# Side-chain substitutions in a minibinder for a DUF4178 domain-containing protein

The target is a DUF4178 domain-containing protein from Bacillota.

Target sequence: MLKTMECRDKKPMKVEFDVYTPINIEFGNWDISEDKTVYWRTGDFKKSLIEIGFAQKTGEIRSITLTLCENVYKSKEWNIENIEPIKGVPVLSIDRQQNETYIDEKGILNVYITDKTVYIQFSALEIESLIENNHVLFCLDCDDNICGVIINDVGDNEINILEQALK

Starting binder sequence: MMTLAELLDKAGISVEIYSSIRRELKQKGEYPALIEILKDDEPSVDERLDALYAVAEKHGIDPSQ

The two are predicted to dock like this:
Amino acid sequence: MLKTMECRDKKPMKVEFDVYTPINIEFGNWDISEDKTVYWRTGDFKKSLIEIGFAQKTGEIRSITLTLCENVYKSKEWNIENIEPIKGVPVLSIDRQQNETYIDEKGILNVYITDKTVYIQFSALEIESLIENNHVLFCLDCDDNICGVIINDVGDNEINILEQALK
Amino acid sequence: MMTLAELLDKAGISVEIYSSIRRELKQKGEYPALIEILKDDEPSVDERLDALYAVAEKHGIDPSQ
Repeated sequence: MLKTMECRDKKPMKVEFDVYTPINIEFGNWDISEDKTVYWRTGDFKKSLIEIGFAQKTGEIRSITLTLCENVYKSKEWNIENIEPIKGVPVLSIDRQQNETYIDEKGILNVYITDKTVYIQFSALEIESLIENNHVLFCLDCDDNICGVIINDVGDNEINILEQALK
Repeated sequence: MMTLAELLDKAGISVEIYSSIRRELKQKGEYPALIEILKDDEPSVDERLDALYAVAEKHGIDPSQ
């Protein structure tokens, strides 16, 4: 689980779509930091996997990478209409004794694609709050764990690439 | 074009092993070369899988685990 401890100022980000990396989001220039990246991974580890990279010492989010997802739907299955987003980037709670590169926690993984929006769901819990960095929204549950990611303003070409990648 | 899911199933490579291979290649600036290999429809499936295995071995990643 990825518990958010605070929200910090917005970061530059890059959202990329590719057939062999369906979704990749990178925040800032993390590759120049001395702090190493820990990757939290969820899915069934067979036909679905998403990973979230964060700085080991600070808990700053560095990347979100969707590798595979079997459950892909063309319907809007999220409800955020009554939630005002907080602008910024989440900073995660860290375990100072965690030295492994990967934290693997099997779970659900679903992708919902509408006209210009992609929702990646990795928890069955309701979305209770949102942290917004430009057109990417971090979805938080009632315990401030990240439960999903919403990507707005996705172009038609990128939607087509994503649908091809996840066929 | 074969999907990533189909390639990994035929290769017997788990999705987390592939994720590790891809990460190593991105860190070394070699991910574009992998994508060119996987996207090319001219090589047979077996040749593309051999290329994926060769890349994993070059970087010390055991693709069979």

All structures and binding effects described here are computed rather than measured, and experiments might show something different.

## Round 1. Position 4

Changing leucine 4 to methionine, in the binder's first helix, gives a design that is far inferior by the score. Leu4 rests against Tyr20 and Leu68 of the target, whereas the methionine variant cannot be placed on the target with confidence. Both side chains are hydrophobic, so the branched shape of leucine may matter, but the uncertain structure cannot confirm this.

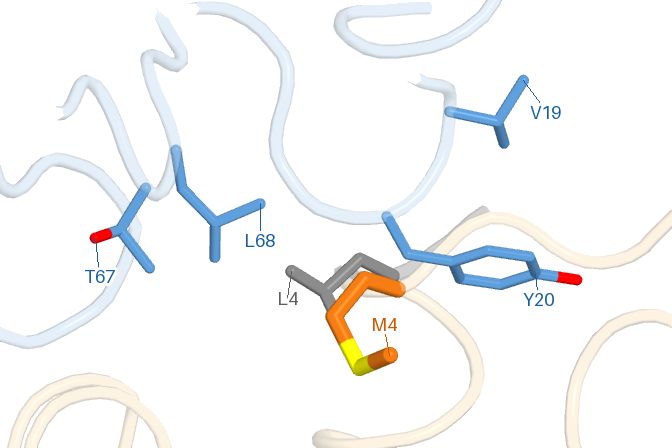
Leucine 4 to methionine, with the old side chain in gray, the new one in orange, and target Val19, Tyr20, Thr67 and Leu68 in blue. These views use one predicted model apiece and draw its polar contacts as dashes; the text counts only contacts that most of the models share.

## Round 2. Position 15

With valine 15 to alanine, in the second helix, the binder is predicted to bind more tightly. Val15 touches target Phe45, Lys46, Leu49, Thr67 and Leu68. Alanine keeps only the two leucines, but forms a main-chain hydrogen bond with Lys46, while the neighboring binder Glu16 gains one with target Phe45 and a salt bridge to target Arg41. The smaller side chain probably lets the helix approach this target loop, outweighing contacts lost near the binder's N-terminus. This variant becomes the parent sequence.

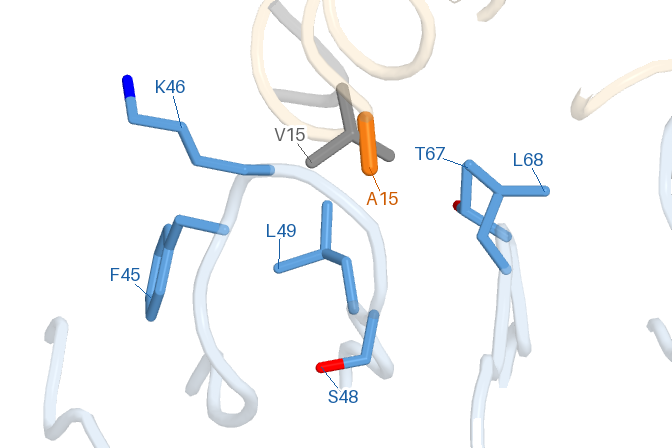
Valine 15 to alanine, beside target Phe45, Lys46, Leu49 and Leu68.

## Round 3. Position 2

Methionine 2 to isoleucine, in the N-terminal loop, leaves the score essentially level. Met2 only grazes target Tyr20, and Ile2 hydrogen-bonds to it through the main chain. Such a bond needs no particular side chain and brings no evident benefit here, so Met2 stays.

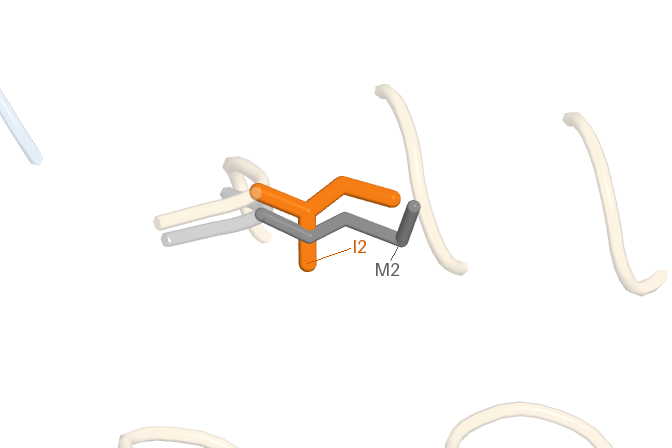
Methionine 2 to isoleucine, with no target residue near enough to be drawn.

## Round 4. Position 38

The substitution of leucine 38 to isoleucine, in the third helix, is inferior by the score. Both isomers lie against target Tyr20, but the main-chain hydrogen bond to that residue disappears. Isoleucine branches closer to the backbone, which may alter how the helix meets the ring. Leu38 is retained.

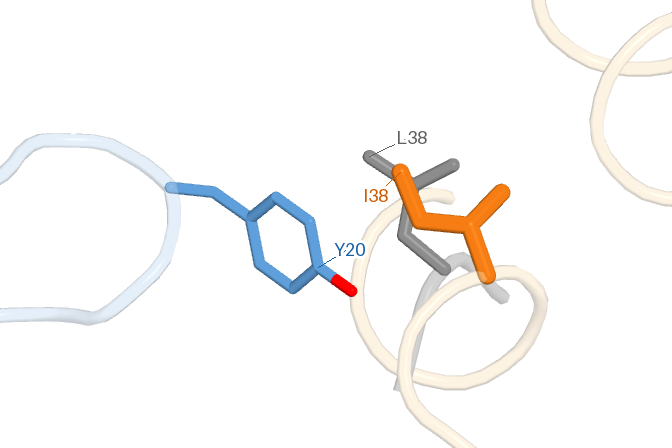
Leucine 38 to isoleucine, next to target Tyr20.

## Round 5. Position 8

Weaker binding is predicted for leucine 8 to phenylalanine, in the first helix. Leu8 hardly reaches target Leu68, whereas the ring packs against it, and the binder's N-terminus adds contacts with target Tyr20 and Pro22. However, binder Ala15 loses its own contact with Leu68, suggesting that the added bulk displaces a more useful interaction. The substitution is discarded.

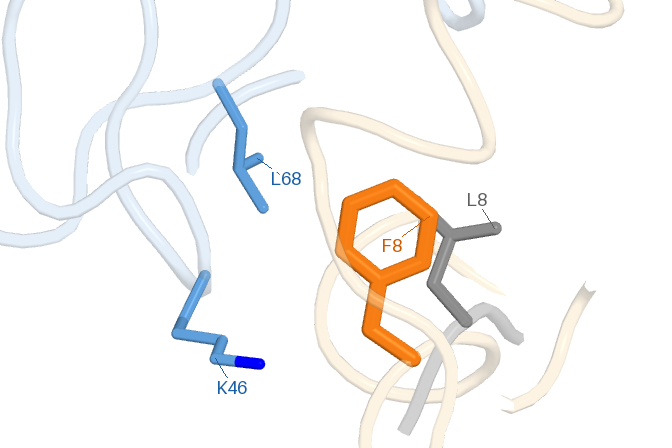
Leucine 8 to phenylalanine, with target Lys46 and Leu68.

## Round 6. Position 22

Arginine 22 to lysine, in the second helix, makes no appreciable difference to the score. Arg22 hydrogen-bonds to the backbone of target Tyr20, and both bonds to and rests on target Thr21 and Thr67. Lysine preserves only the bonds to Tyr20 and Thr21, so a long, positively charged hydrogen-bond donor appears sufficient. The parent sequence keeps arginine.

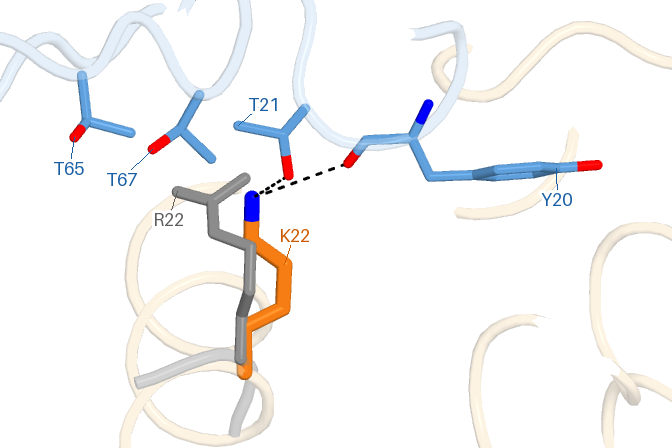
Arginine 22 to lysine, among target Tyr20, Thr21, Thr65 and Thr67.

## Round 7. Position 16

Predicted binding is about the same after glutamate 16 to methionine, in the second helix. Glu16 forms a salt bridge with target Arg41 but also lies near the like charge of target Asp104. Methionine packs against Arg41 instead and keeps both the side-chain and main-chain contacts with target Phe45. The lost attraction and the relieved repulsion may roughly cancel, and the substitution is not adopted.

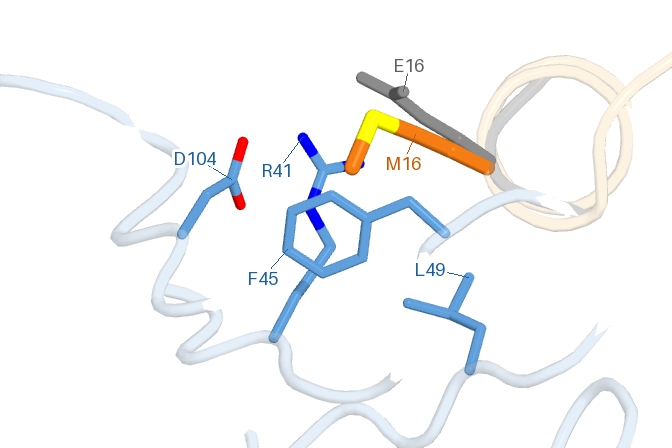
Glutamate 16 to methionine, near target Arg41, Phe45, Leu49 and Asp104.

## Round 8. Position 31

Tyrosine 31 to histidine, in the third helix, scores on a par with the parent sequence. Tyr31 hydrogen-bonds to target Asp18 and Thr21, while the shorter histidine merely brushes Thr21. Those bonds seem dispensable, although new ones elsewhere, including one from binder Ser19 to target Arg41, could be compensating. Tyr31 remains for the next round.

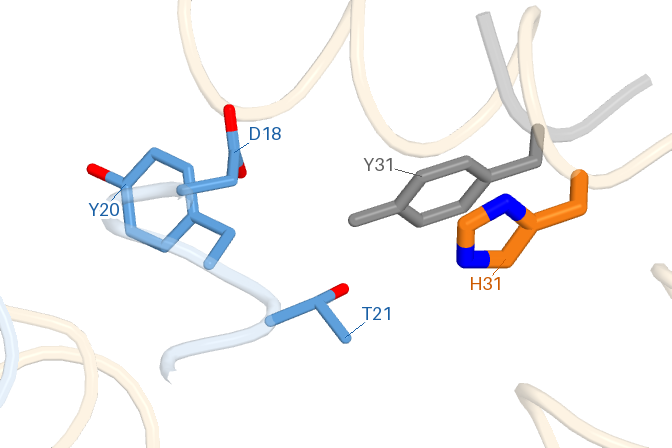
Tyrosine 31 to histidine, with target Asp18, Tyr20 and Thr21.

## Round 9. Positions 4, 22 and 23

Together, leucine 4 to histidine, arginine 22 to isoleucine and arginine 23 to histidine are predicted to weaken binding. His4 touches target Val19 and Tyr20 but gives up Leu68, and Ile22 makes none of the arginine's contacts. His23, in the second helix, still lies against target Tyr39 and Tyr102, with a hydrogen bond to target Glu51 replacing a salt bridge. The losses at positions 4 and 22 are plausible causes, but the effects cannot be separated. None of the three is kept.

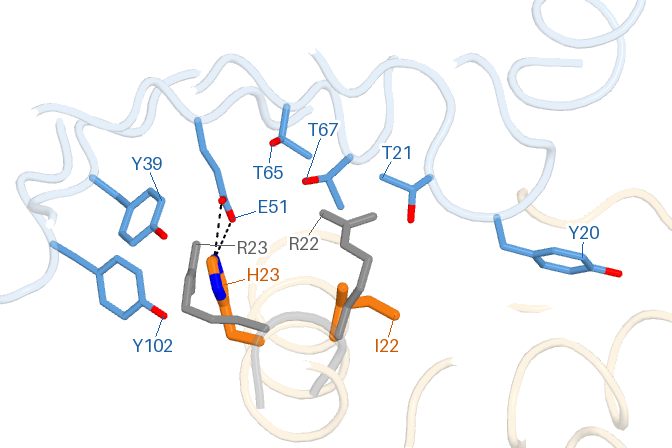
Arginine 23 to histidine and arginine 22 to isoleucine, with target residues including Thr21, Tyr39, Glu51, Thr67 and Tyr102.

## Round 10. Position 23

On its own, arginine 23 to glutamine is superior by the score. Arg23 pairs with target Glu51 and hydrogen-bonds to target Tyr102, but brings its positive charge close to target Arg41. The neutral amide hydrogen-bonds to target Tyr39 and Glu51 and still packs against both tyrosines, while binder Ser19 and Ser20 gain bonds to Arg41. Removing the repulsion probably frees Arg41 to engage the helix. Gln23 joins Ala15 in the parent sequence.

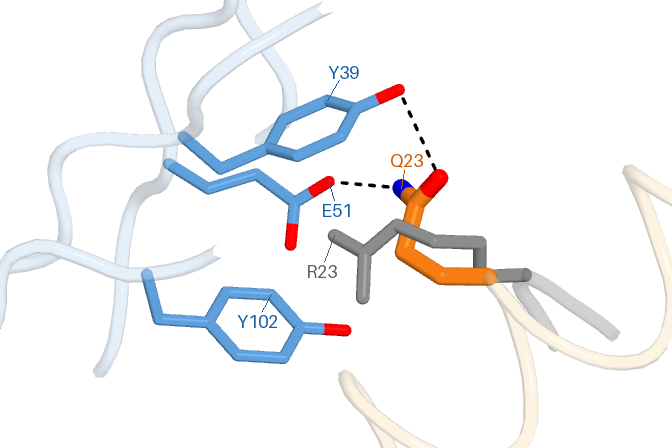
Arginine 23 to glutamine, beside target Tyr39, Glu51 and Tyr102.

## Round 11. Positions 16, 31 and 48

The combination of glutamate 16 to leucine, tyrosine 31 to phenylalanine and arginine 48 to lysine is predicted to bind much more tightly. Leu16 gives up the salt bridge, removes the charge near target Asp104 and packs against target Arg41, Phe45 and Leu49. Binder Ala15 gains a main-chain bond to Phe45. Lacking a hydroxyl, Phe31 loses the hydrogen bonds to target Thr21 and the Tyr20 backbone. In the fourth helix, Arg48 scarcely meets Tyr20, and Lys48 has no persistent contact.

Closer nonpolar packing at position 16 is an attractive explanation, but methionine alone was neutral there, and no single substitution can be credited. All three are carried forward.

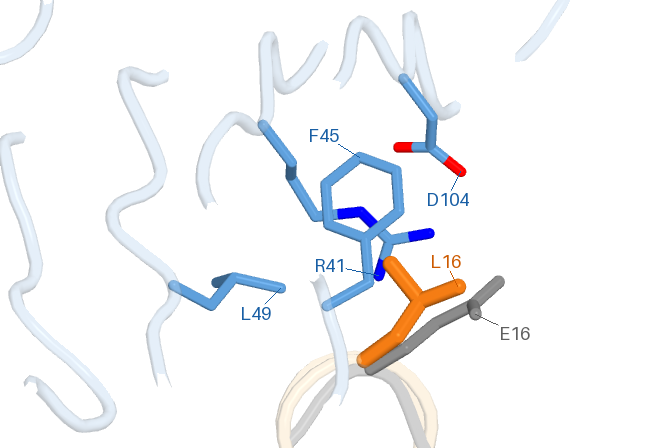
Glutamate 16 to leucine, with target Arg41, Phe45, Leu49 and Asp104.

## Round 12. Positions 2, 4 and 22

Methionine 2 to glutamine, leucine 4 to glutamine and arginine 22 to alanine yield a far inferior score. Gln2 keeps the main-chain bond to target Tyr20, while Gln4 trades packing on target Leu68 for a bond to the target's backbone at Thr67. In the current parent sequence, Arg22 bonds to target Asn24, pairs with Glu51 and rests on Thr65, none of which alanine can reach. The salt bridge from binder Lys26 to target Glu26 also disappears. Positions 4 and 22 may both contribute, and the set is rejected.

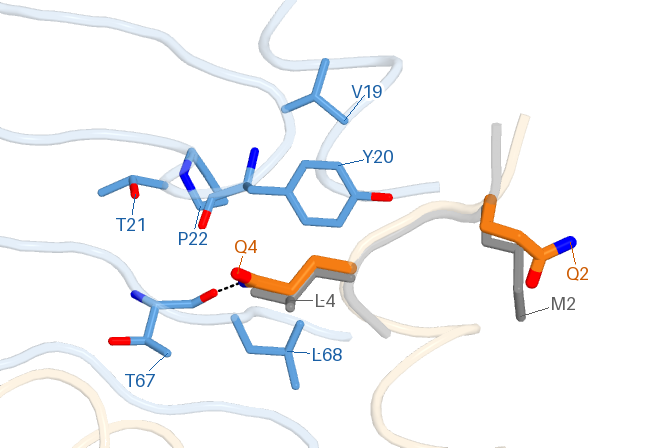
Leucine 4 to glutamine and methionine 2 to glutamine, with target residues including Val19, Tyr20, Thr67 and Leu68.

## Round 13. Position 39

The score barely moves with lysine 39 to methionine, in the third helix. Methionine loses the salt bridge to target Asp18 but, like the aliphatic stretch of lysine, lies against target Tyr20. The charge therefore appears to add little. Lys39 stays in place.

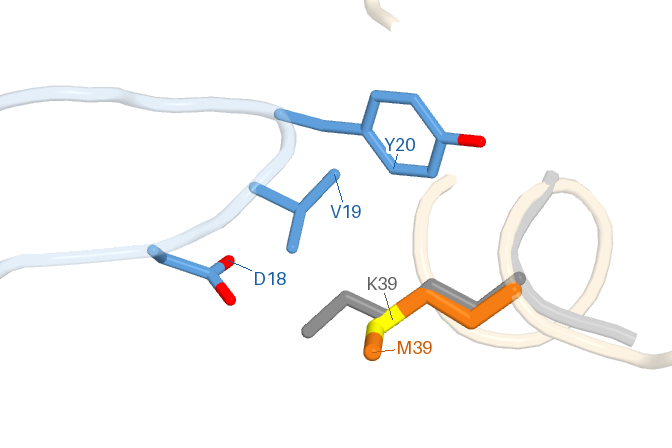
Lysine 39 to methionine, near target Asp18, Val19 and Tyr20.

## Round 14. Position 22

For arginine 22 to phenylalanine, much weaker binding is predicted. The ring touches target Thr21 but cannot replace the polar interactions with target Asn24 and Glu51. Binder Ala15 and Leu16 also lose their main-chain bonds to the target's Phe45–Lys46 loop, suggesting that the second helix shifts. Arginine is retained.

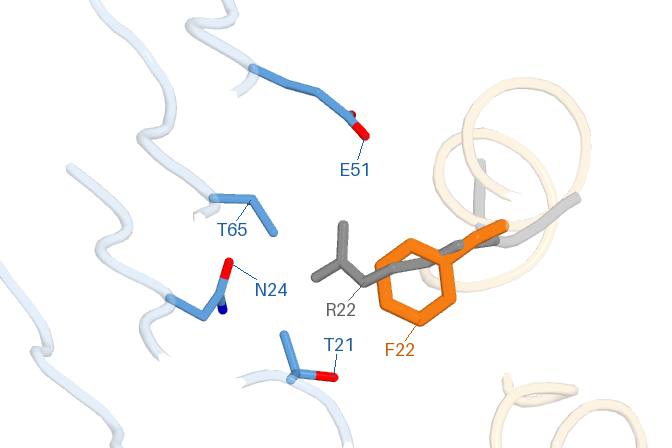
Arginine 22 to phenylalanine, among target Thr21, Asn24, Glu51 and Thr65.

## Round 15. Positions 14, 20 and 38

A variant carrying serine 14 to aspartate, serine 20 to leucine and leucine 38 to tyrosine is far inferior by the score. In the loop before the second helix, Asp14 rests on target Lys46, which serine only skims. Within that helix, Leu20 meets target Tyr102 but cannot keep the serine's hydrogen bond to target Arg41, and binder Ser19 loses its bond to Arg41 too. Tyr38, like leucine, contacts target Tyr20. Disruption around Arg41 is a reasonable, though unisolated, explanation. The parent sequence is unchanged.

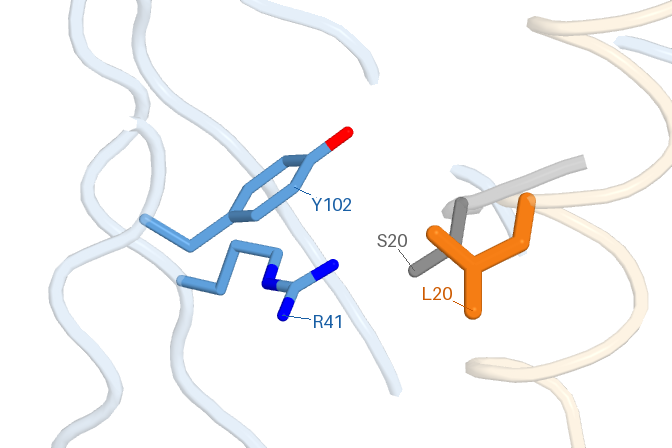
Serine 20 to leucine, with target Arg41 and Tyr102.

## Round 16. Position 16

Leucine 16 to methionine is comparable to the parent sequence by the score. Methionine keeps the packing on target Arg41, Phe45 and Leu49 and the main-chain bond to Phe45, and adds a backbone hydrogen bond to Arg41. This site seems to accept either hydrophobic shape, and Leu16 remains.

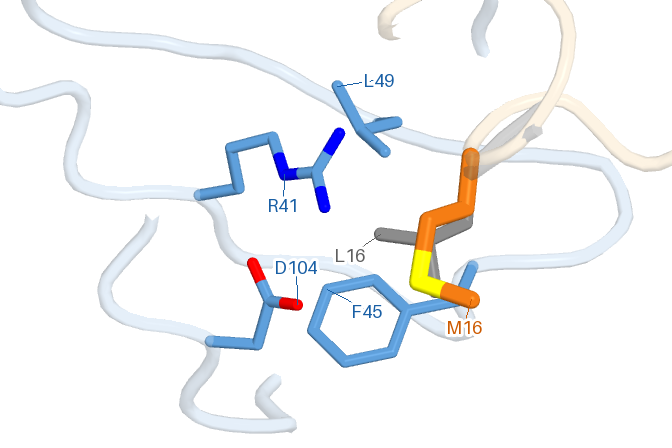
Leucine 16 to methionine, beside target Arg41, Phe45, Leu49 and Asp104.

## Round 17. Position 4

With leucine 4 to aspartate, the binder is predicted to bind far more weakly. The short, charged side chain loses target Leu68 and only grazes target Val19 and Tyr20, and binder Met1 and Met2 also disengage from Tyr20. A carboxylate is costly to remove from water and probably suits this nonpolar patch poorly. Leu4 is kept.

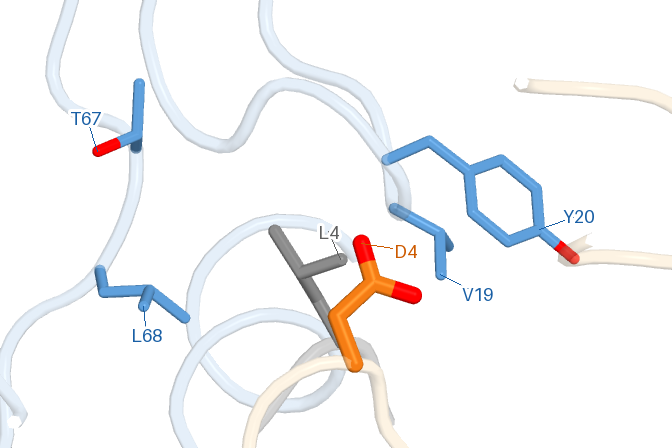
Leucine 4 to aspartate, with target Val19, Tyr20, Thr67 and Leu68.

## What the target wants from a binder

The best design is the one from round 11, which carries Ala15, Leu16, Gln23, Phe31 and Lys48. It is far superior to the starting binder by the score, and its interface is predicted with confidence.

Final binder sequence: MMTLAELLDKAGISALIYSSIRQELKQKGEFPALIEILKDDEPSVDEKLDALYAVAEKHGIDPSQ

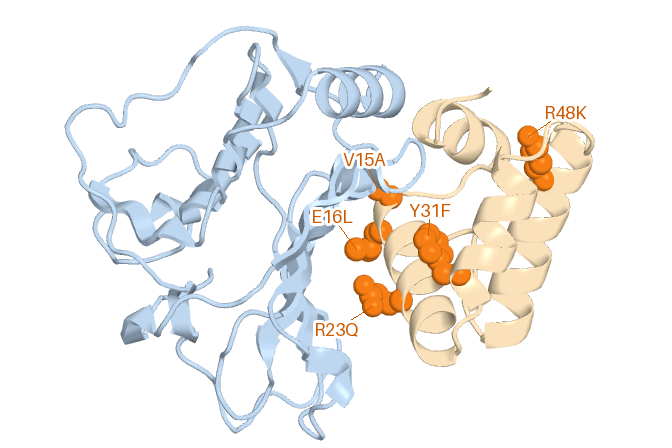
The whole final complex, with the target in pale blue, the binder in pale orange and the side chains that differ from the start as orange spheres.

The predictions favor nonpolar packing around target Tyr20, supplied by binder Met1, Leu4, Ile35, Leu38 and the aliphatic part of Lys39. Leu4, which also reaches target Leu68, appears especially demanding, since every variant that replaces it is inferior. Leucine is also preferred to isoleucine at position 38 and to phenylalanine at position 8.

Along the binder's second helix, the predictions favor a small residue at position 15, where the main chain meets the target's Phe45–Lys46 loop, and accept leucine or methionine beside it at position 16. The rest of this face calls for polar groups: Ser19 and Ser20 toward target Arg41, a long basic side chain at position 22, and neutral glutamine at position 23 among target Tyr39, Glu51 and Tyr102. Binder positions 2, 31 and 39 appear more tolerant. The features to avoid are charge or altered shape at position 4, bulk at position 15, a nonpolar residue at position 22, and positive charge close to target Arg41.